The target is a pyrin domain-containing protein from Notothenioidei.

Target sequence: MDKRKAVKRMLSNLTMPNFANFCDELVHRKKEPRVARNRVEGKSFLEITEVLISTYNETGAVEVAAEVLNEIECNKEAAQLCKTSGAVGCGIHS

Starting binder: NLLLEEFLEEYGDFANIVEVVNEKKKLSKKEIRKVGKKINRWFDKHDDDKLLMLLWDYRNSEDDKKKREKIRKELLKKAEKILKQ

Here is the predicted structure of the unmutated complex.
Amino acid sequence: MDKRKAVKRMLSNLTMPNFANFCDELVHRKKEPRVARNRVEGKSFLEITEVLISTYNETGAVEVAAEVLNEIECNKEAAQLCKTSGAVGCGIHS
Amino acid sequence: NLLLEEFLEEYGDFANIVEVVNEKKKLSKKEIRKVGKKINRWFDKHDDDKLLMLLWDYRNSEDDKKKREKIRKELLKKAEKILKQ
């Protein structure tokens, strides 16, 4: 499955509390490039997918999304994202 | 519910649409797996944002029975279309 579709599918499957936590954690990342809150506030999962891709490219979007999922204790979702995107050892590259 | 938990473990993203089909057709475990695989492969081949948005809206409407029923009908229609292919 391509990386864009994998991220889109993962975000679409989050519960609303987890989606909100995902977006909040994403904007609080300290490592550049950062995502401003106004880019995620009130957005659908489709729009957040494009924010991740435009900010981090396709490979980076998978890595960042997996890191954020683990930070909000959505570890199963992070593992599934890595599996469906074909990413090897999400977060190995720093 | 045990059946929903099995759906989540195996079909996570599509558990709700598989559940809607199972409620109408009362599928065996083998049939549930076939339906889940077929829907999953449909999404792998097609960039179907409408299906994903329906599933997302369904999860976000837990307190709105009328909206949930409308979405279940749409999910069933989509599933029947996918399964005919």

Every structure here is computed, and every binding outcome is inferred from those structures rather than measured.

## Trial 1: Leucine to phenylalanine

What happens when L52F puts an aromatic ring on the binder's fourth helix?

Prediction: The modelled interaction gets weaker. In the starting design, L52 rests against target K8, S12 and F45. The variant cannot be placed reliably, so its contacts are unknown, but the site may suit leucine's shape better than a broad, rigid ring. The starting design remains the reference, the best design so far.

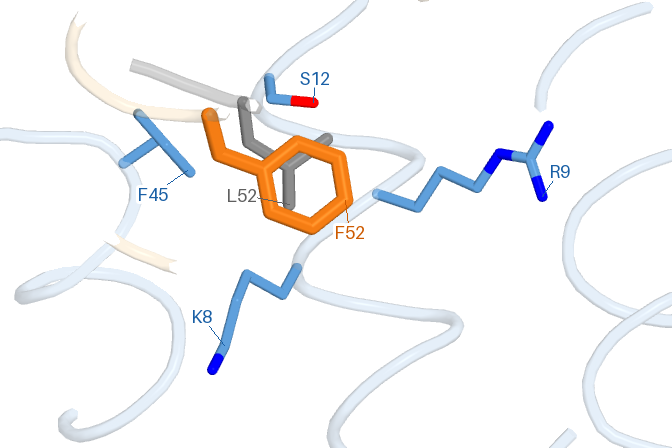
L52F beside target K8, R9, S12 and F45, with the old side chain gray, the new one orange and target residues blue. Dashes in these pictures mark polar contacts in a single prediction; a bond that most other predictions lack is treated as absent in the text.

## Trial 2: Along helix 4

How does the binder fare with D49W/L52T/W56H, on successive turns of helix 4?

Prediction: A large predicted loss. Binder D49 forms a salt bridge with target K8, while binder L52 and W56 together cover target S12, M16, F19 and F45. The swaps remove the charge and shrink both packing residues. Any of these could matter, and no dependable complex emerges to distinguish them.

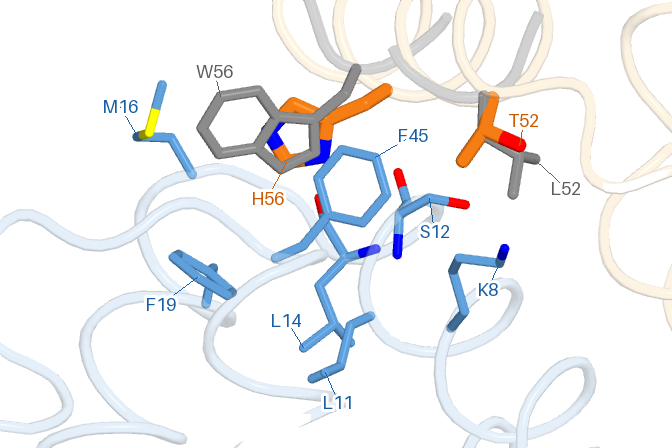
W56H and L52T near target K8, S12, M16, F19 and F45.

## Trial 3: Amide side chains

What do the amides of M53N/L55N/N60Q do on the same helix?

Prediction: The modelled interaction gets stronger. Binder L55 has no lasting partner, whereas N55 hydrogen-bonds to target N13. The longer Q60 keeps the contact with target M16 and bonds to the backbone of target L14. Binder N53 still touches target F45 but gives up L46.

Elsewhere, binder G12 gains a backbone bond to target N13, and binder D44 loses its salt bridge to target R9. The new hydrogen bonds plausibly outweigh the losses, though no swap is isolated. All three enter the reference.

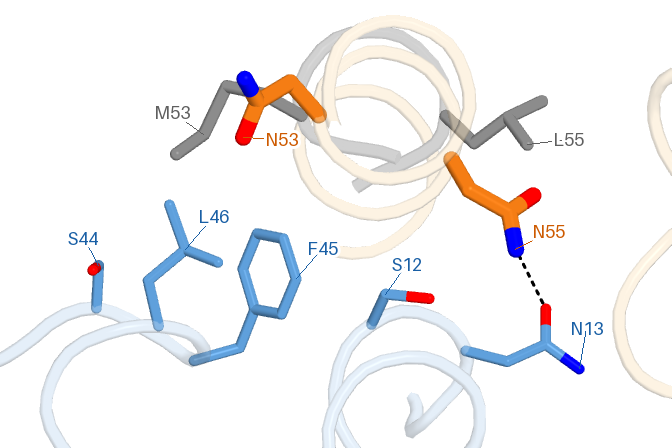
M53N and L55N with target S12, N13, S44, F45 and L46.

## Trial 4: Moving charges

Does E9Q/L52R/R59F, which redistributes charge on helices 1 and 4, help or hurt?

Prediction: It brings a large predicted loss. In the reference, binder E9 pairs with target K76, and binder R59 hydrogen-bonds to target N13. Glutamine lacks the charge and phenylalanine the side-chain donors, while binder R52 would put positive charge near target K8 and R9. These are inferences, since the variant's placement is uncertain.

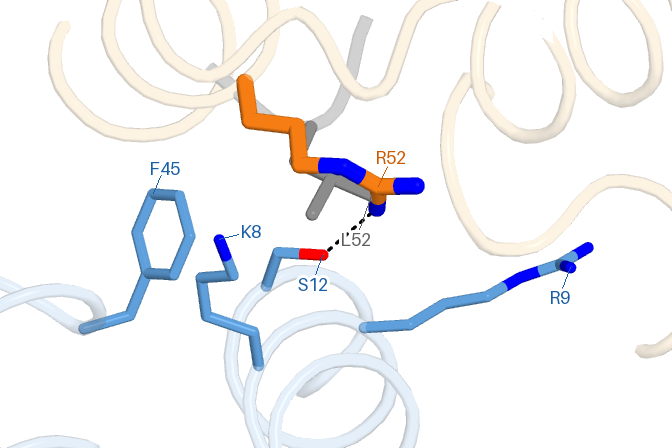
L52R beside target K8, R9, S12 and F45.

## Trial 5: Three structural elements

What follows from G12N/F43N/R59E, spread across a loop, helix 3 and helix 4?

Prediction: The modelled interaction becomes much weaker. Binder G12 and R59 both bond to target N13 in the reference, and binder F43 lies against target M1, K5 and R9. No trustworthy arrangement is found afterwards. Losing glycine's flexibility, the ring's surface or arginine's hydrogen-bond donors could each contribute.

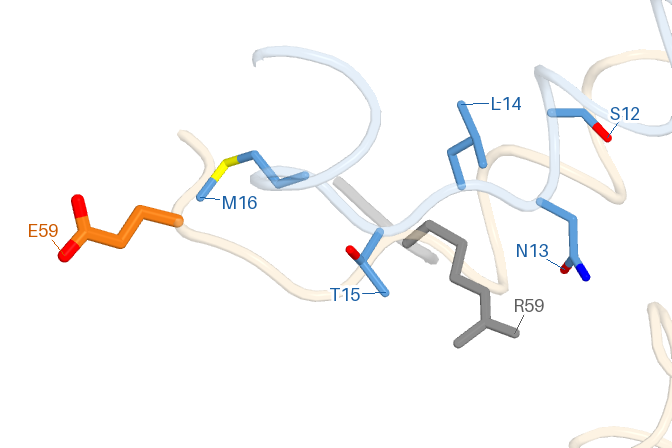
R59E, laid onto the reference pose, near target S12, N13, L14, T15 and M16.

## Trial 6: Arginine to threonine

And what does R59T do on its own?

Prediction: This one swap produces a large predicted loss. Binder R59 bonds to both the backbone and side chain of target N13, and lies along target L14 and T15. Threonine can also hydrogen-bond, but probably cannot reach as far. The variant has no convincing position on the target, and the reference keeps its arginine.

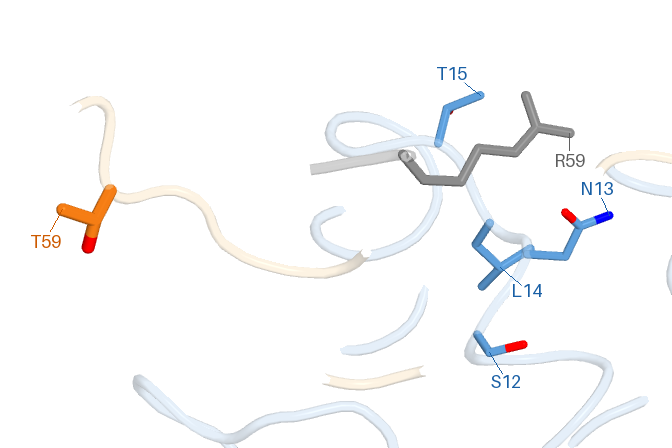
R59T, overlaid on the reference pose, with target S12, N13, L14 and T15.

## Trial 7: Neutral side chains

Where does D49N/L52M/R59F, with three uncharged replacements on helix 4, leave the design?

Prediction: With a far weaker modelled interaction. Binder N49 cannot keep the salt bridge to target K8, and M52 reshapes the side chain facing target F45. The new contacts are unresolved, but trial 6 suggests that losing binder R59 could be enough by itself.

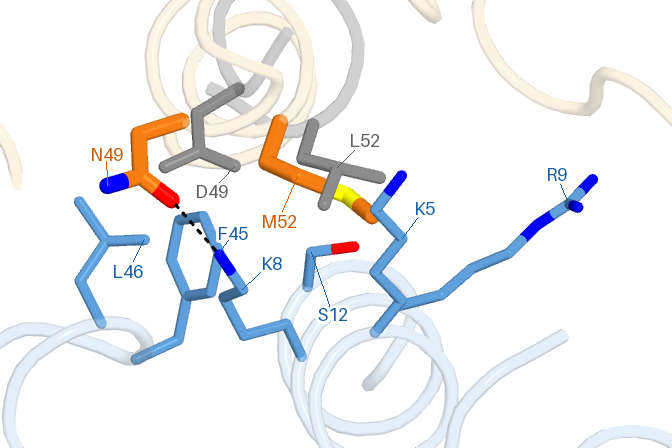
L52M and D49N near target K5, K8, R9, S12, F45 and L46.

## Trial 8: A ring and two glutamates

What about D13Y/D49E/K50E, with tyrosine in the first loop and glutamates on helix 4?

Prediction: A predicted gain. Binder D13 contacts only target R9, forming a salt bridge. Y13 gives up that charge but spreads across target R9, M10, N13, Q80 and T84, and hydrogen-bonds to the backbone of target L81. Binder E49 preserves the bridge to target K8 and also touches L46, while position 50 has no steady partner before or after.

Binder D44 also regains its bridge to target R9. Broader packing is a likely explanation, although the credit cannot be divided. This becomes the reference.

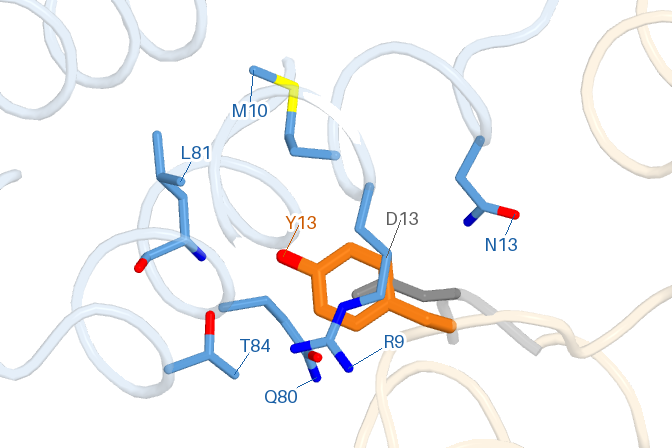
D13Y among target R9, M10, N13, Q80, L81 and T84.

## Trial 9: Alanine to aspartate

Does A15D, on the binder's second helix, make a difference?

Prediction: Yes, the modelled interaction strengthens. Alanine makes no persistent contact, but aspartate hydrogen-bonds to target N13, whose amide is a natural donor for a carboxylate. Backbone bonds also appear from binder F14 to target N13 and from binder F43 to target K5, so some of the benefit may be indirect. The swap is carried forward.

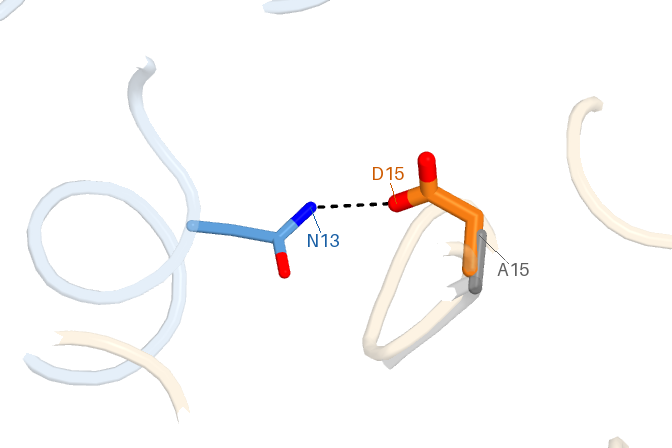
A15D beside target N13.

## Trial 10: Size and polarity

How does F43W/L52Q/Q60N play out across helices 3 and 4?

Prediction: The predicted loss is large. The swaps enlarge the ring facing target K5 and R9, make the residue against target F45 polar, and shorten the one touching target M16. Disrupted packing is a reasonable guess, but the complex is too uncertain to confirm it. The reference stands.

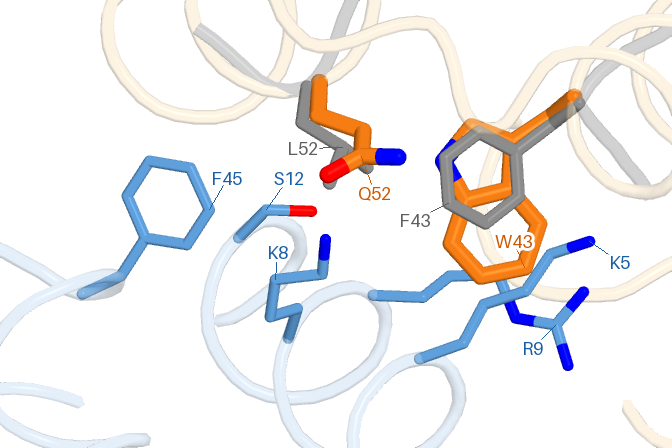
L52Q and F43W, laid onto the reference pose, with target K5, K8, R9, S12 and F45.

## Trial 11: Within chemical families

What comes of I17L/D44E/W56Y, which exchanges related residues on helices 2, 3 and 4?

Prediction: The result is a predicted gain. Binder Y56 covers the same target residues as tryptophan: S12, F19, S44 and F45. Binder E44 keeps the backbone bond to target K5 and touches M1, but lacks the bridge to target R9. Position 17 stays out of steady contact.

Binder F43 and E62 pick up target M1 and M16, respectively, while binder F14 and D15 lose their bonds to target N13. This mixed exchange does not clearly explain the gain. All three swaps join the reference.

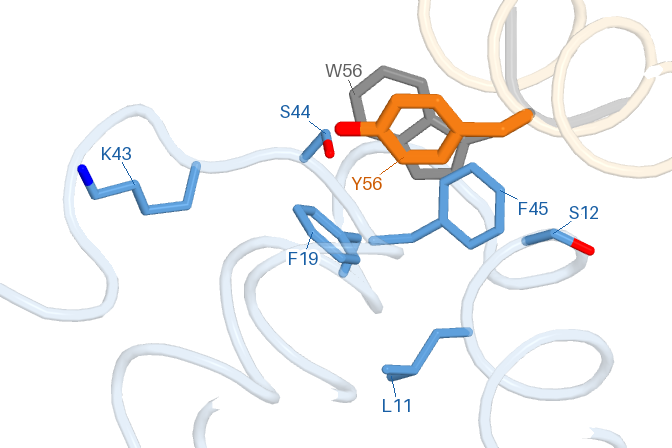
W56Y with target L11, S12, F19, K43, S44 and F45.

## Trial 12: Removing oxygen atoms

Suppose E44A/D47A/Y56F trims carboxylates from helix 3 and the following loop, and a hydroxyl from helix 4. What then?

Prediction: The modelled interaction weakens sharply. In the reference, binder E44 touches target M1, D47 only grazes target K5 and K8, and Y56 lies against target F19 and F45. Removing acids near a positive surface may reduce attraction. Without a reliable complex or separate swaps, the hydroxyl's role remains open.

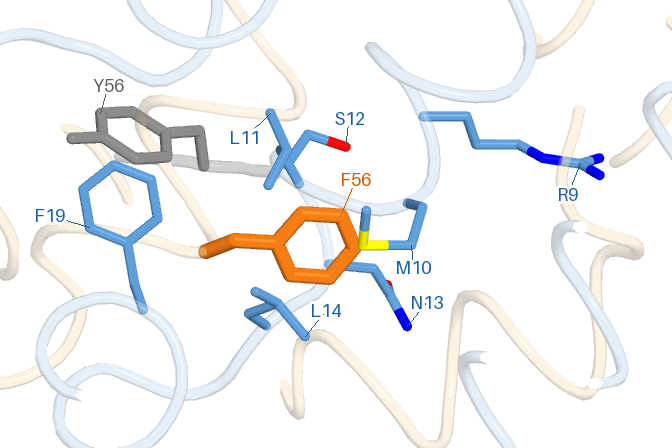
Y56F, superimposed on the reference pose, near target L11, S12, N13, L14 and F19.

## Trial 13: Branched side chains

How does H46I/L52I/N55T fare, on helix 4 and the loop before it?

Prediction: A large predicted loss follows. Binder H46 makes a backbone bond to target K5, L52 nestles against target F45, and N55 bonds to target S12 and N13. All the replacements branch close to the backbone, which helices tend to disfavor and which may alter the fit. The variant's own contacts cannot be assigned.

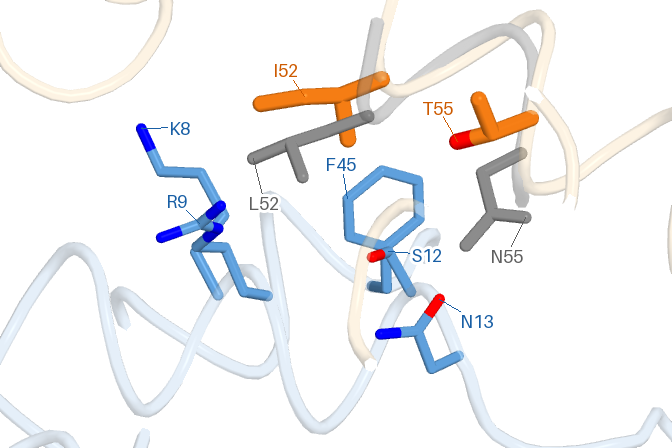
L52I and N55T beside target K8, R9, S12, N13 and F45.

## Trial 14: The first loop and helix 3

What is the effect of Y13R/F14P/E44D, which changes two loop residues and restores an earlier aspartate?

Prediction: The modelled interaction gets much weaker. Binder R13 merely brushes target R9, N13 and Q80, where tyrosine sits snugly. Binder P14 loses phenylalanine's contact with target R9, and D44 keeps the backbone bond to target K5 but leaves M1.

Binder D15 and N40 gain polar contacts with target R9, yet binder F43 loses packing and N55 loses its bond to target S12. The new pairings apparently cannot make up for the lost contact.

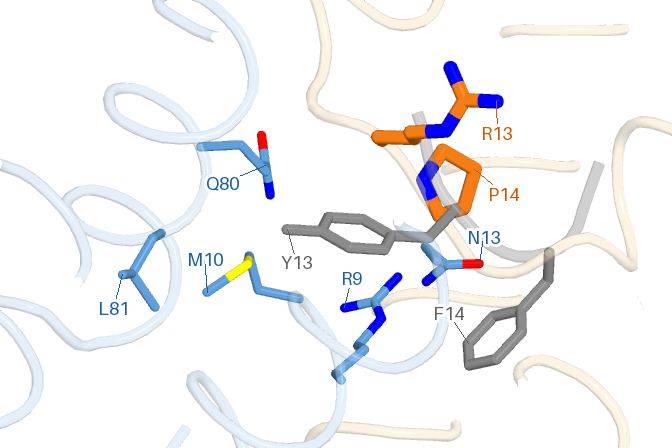
Y13R and F14P with target R9, M10, N13, Q80 and L81.

## Trial 15: Both ends of helix 4

What happens with H46T/E49K/D63M, in helix 4 and its flanking loops?

Prediction: The swaps give a large predicted loss. Binder E49 pairs with target K8, so lysine there could turn attraction into repulsion. However, binder H46 bonds to target K5 and D63 lightly touches target M16, and with no credible placement the charge reversal cannot be singled out.

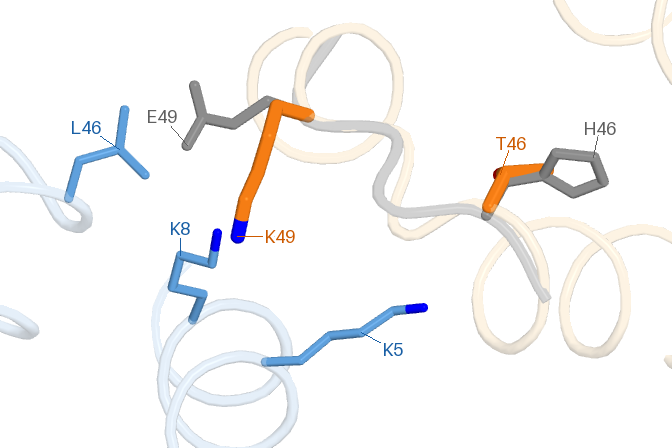
E49K and H46T, overlaid on the reference pose, with target K5, K8 and L46.

## Trial 16: Arginine to asparagine

How does an amide compare when R59N is the only swap?

Prediction: The modelled interaction is far weaker. Binder R59 still bonds to target N13 and rests on L14 in the reference, whereas the variant finds no well-defined fit. Together with R59T, this suggests that polarity is insufficient, and that arginine's length, charge or arrangement of donors matters.

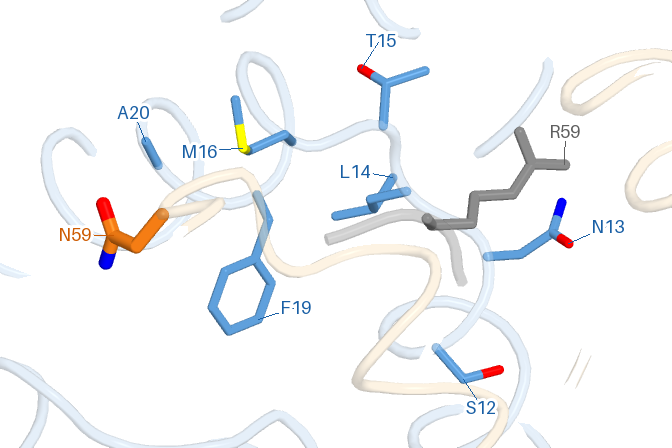
R59N, laid onto the reference pose, near target S12, N13, L14, T15 and M16.

## Trial 17: Glutamines and a tyrosine

Which way does N40Q/E49Y/L52Q, on helices 3 and 4, move the design?

Prediction: Toward a large predicted loss. Binder N40 only skims target R9, but E49 supplies the bridge to target K8, and L52 sits against target K8, R9, S12 and F45. Losing that charge and nonpolar surface seems the likelier cause, though the variant's geometry is unsettled. The reference is unchanged.

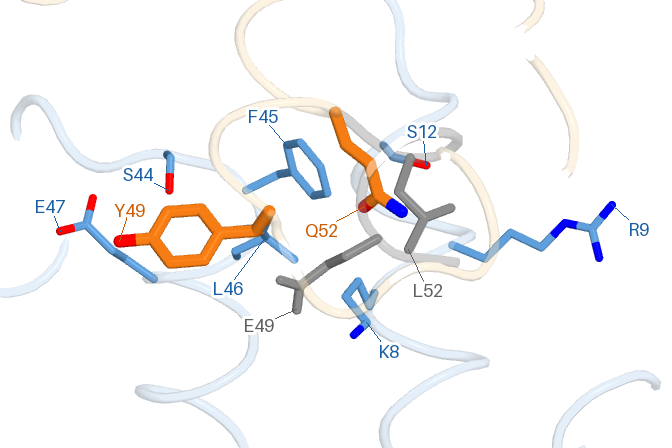
L52Q and E49Y near target K8, R9, S12, F45 and L46.

## What the predictions favor

The best design is the reference from trial 11, a large predicted gain over the start. It carries D13Y/A15D/I17L/D44E/D49E/K50E/M53N/L55N/W56Y/N60Q.

Final binder: NLLLEEFLEEYGYFDNLVEVVNEKKKLSKKEIRKVGKKINRWFEKHDDEELLNLNYDYRQSEDDKKKREKIRKELLKKAEKILKQ

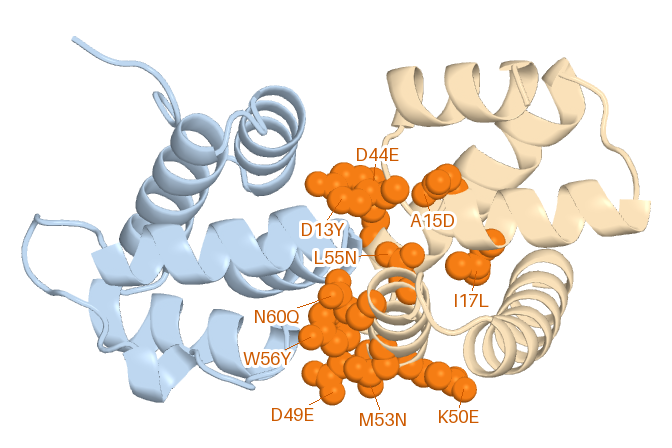
The final complex, with the target pale blue, the binder pale orange and side chains that differ from the start as orange spheres.

The predictions most clearly favor keeping binder L52 against target K8, R9, S12 and F45, and binder R59 at target N13. Single swaps support both, and every variant replacing either shows a predicted loss. Binder D15 also wins on its own, although its hydrogen bond does not persist.

Grouped swaps suggest the rest. They favor aromatic rings at binder positions 13, 14 and 43 around target R9, and tyrosine at 56 against target F19 and F45. They also favor an acid at binder position 49 facing target K8, and amides at 55 and 60 that bond along target S12 to L14.

The changes to avoid, by these predictions, are reshaping binder L52 or making it polar, shortening R59 and, less certainly, stripping away the aromatic rings or the acids near the target's positive K5, K8 and R9.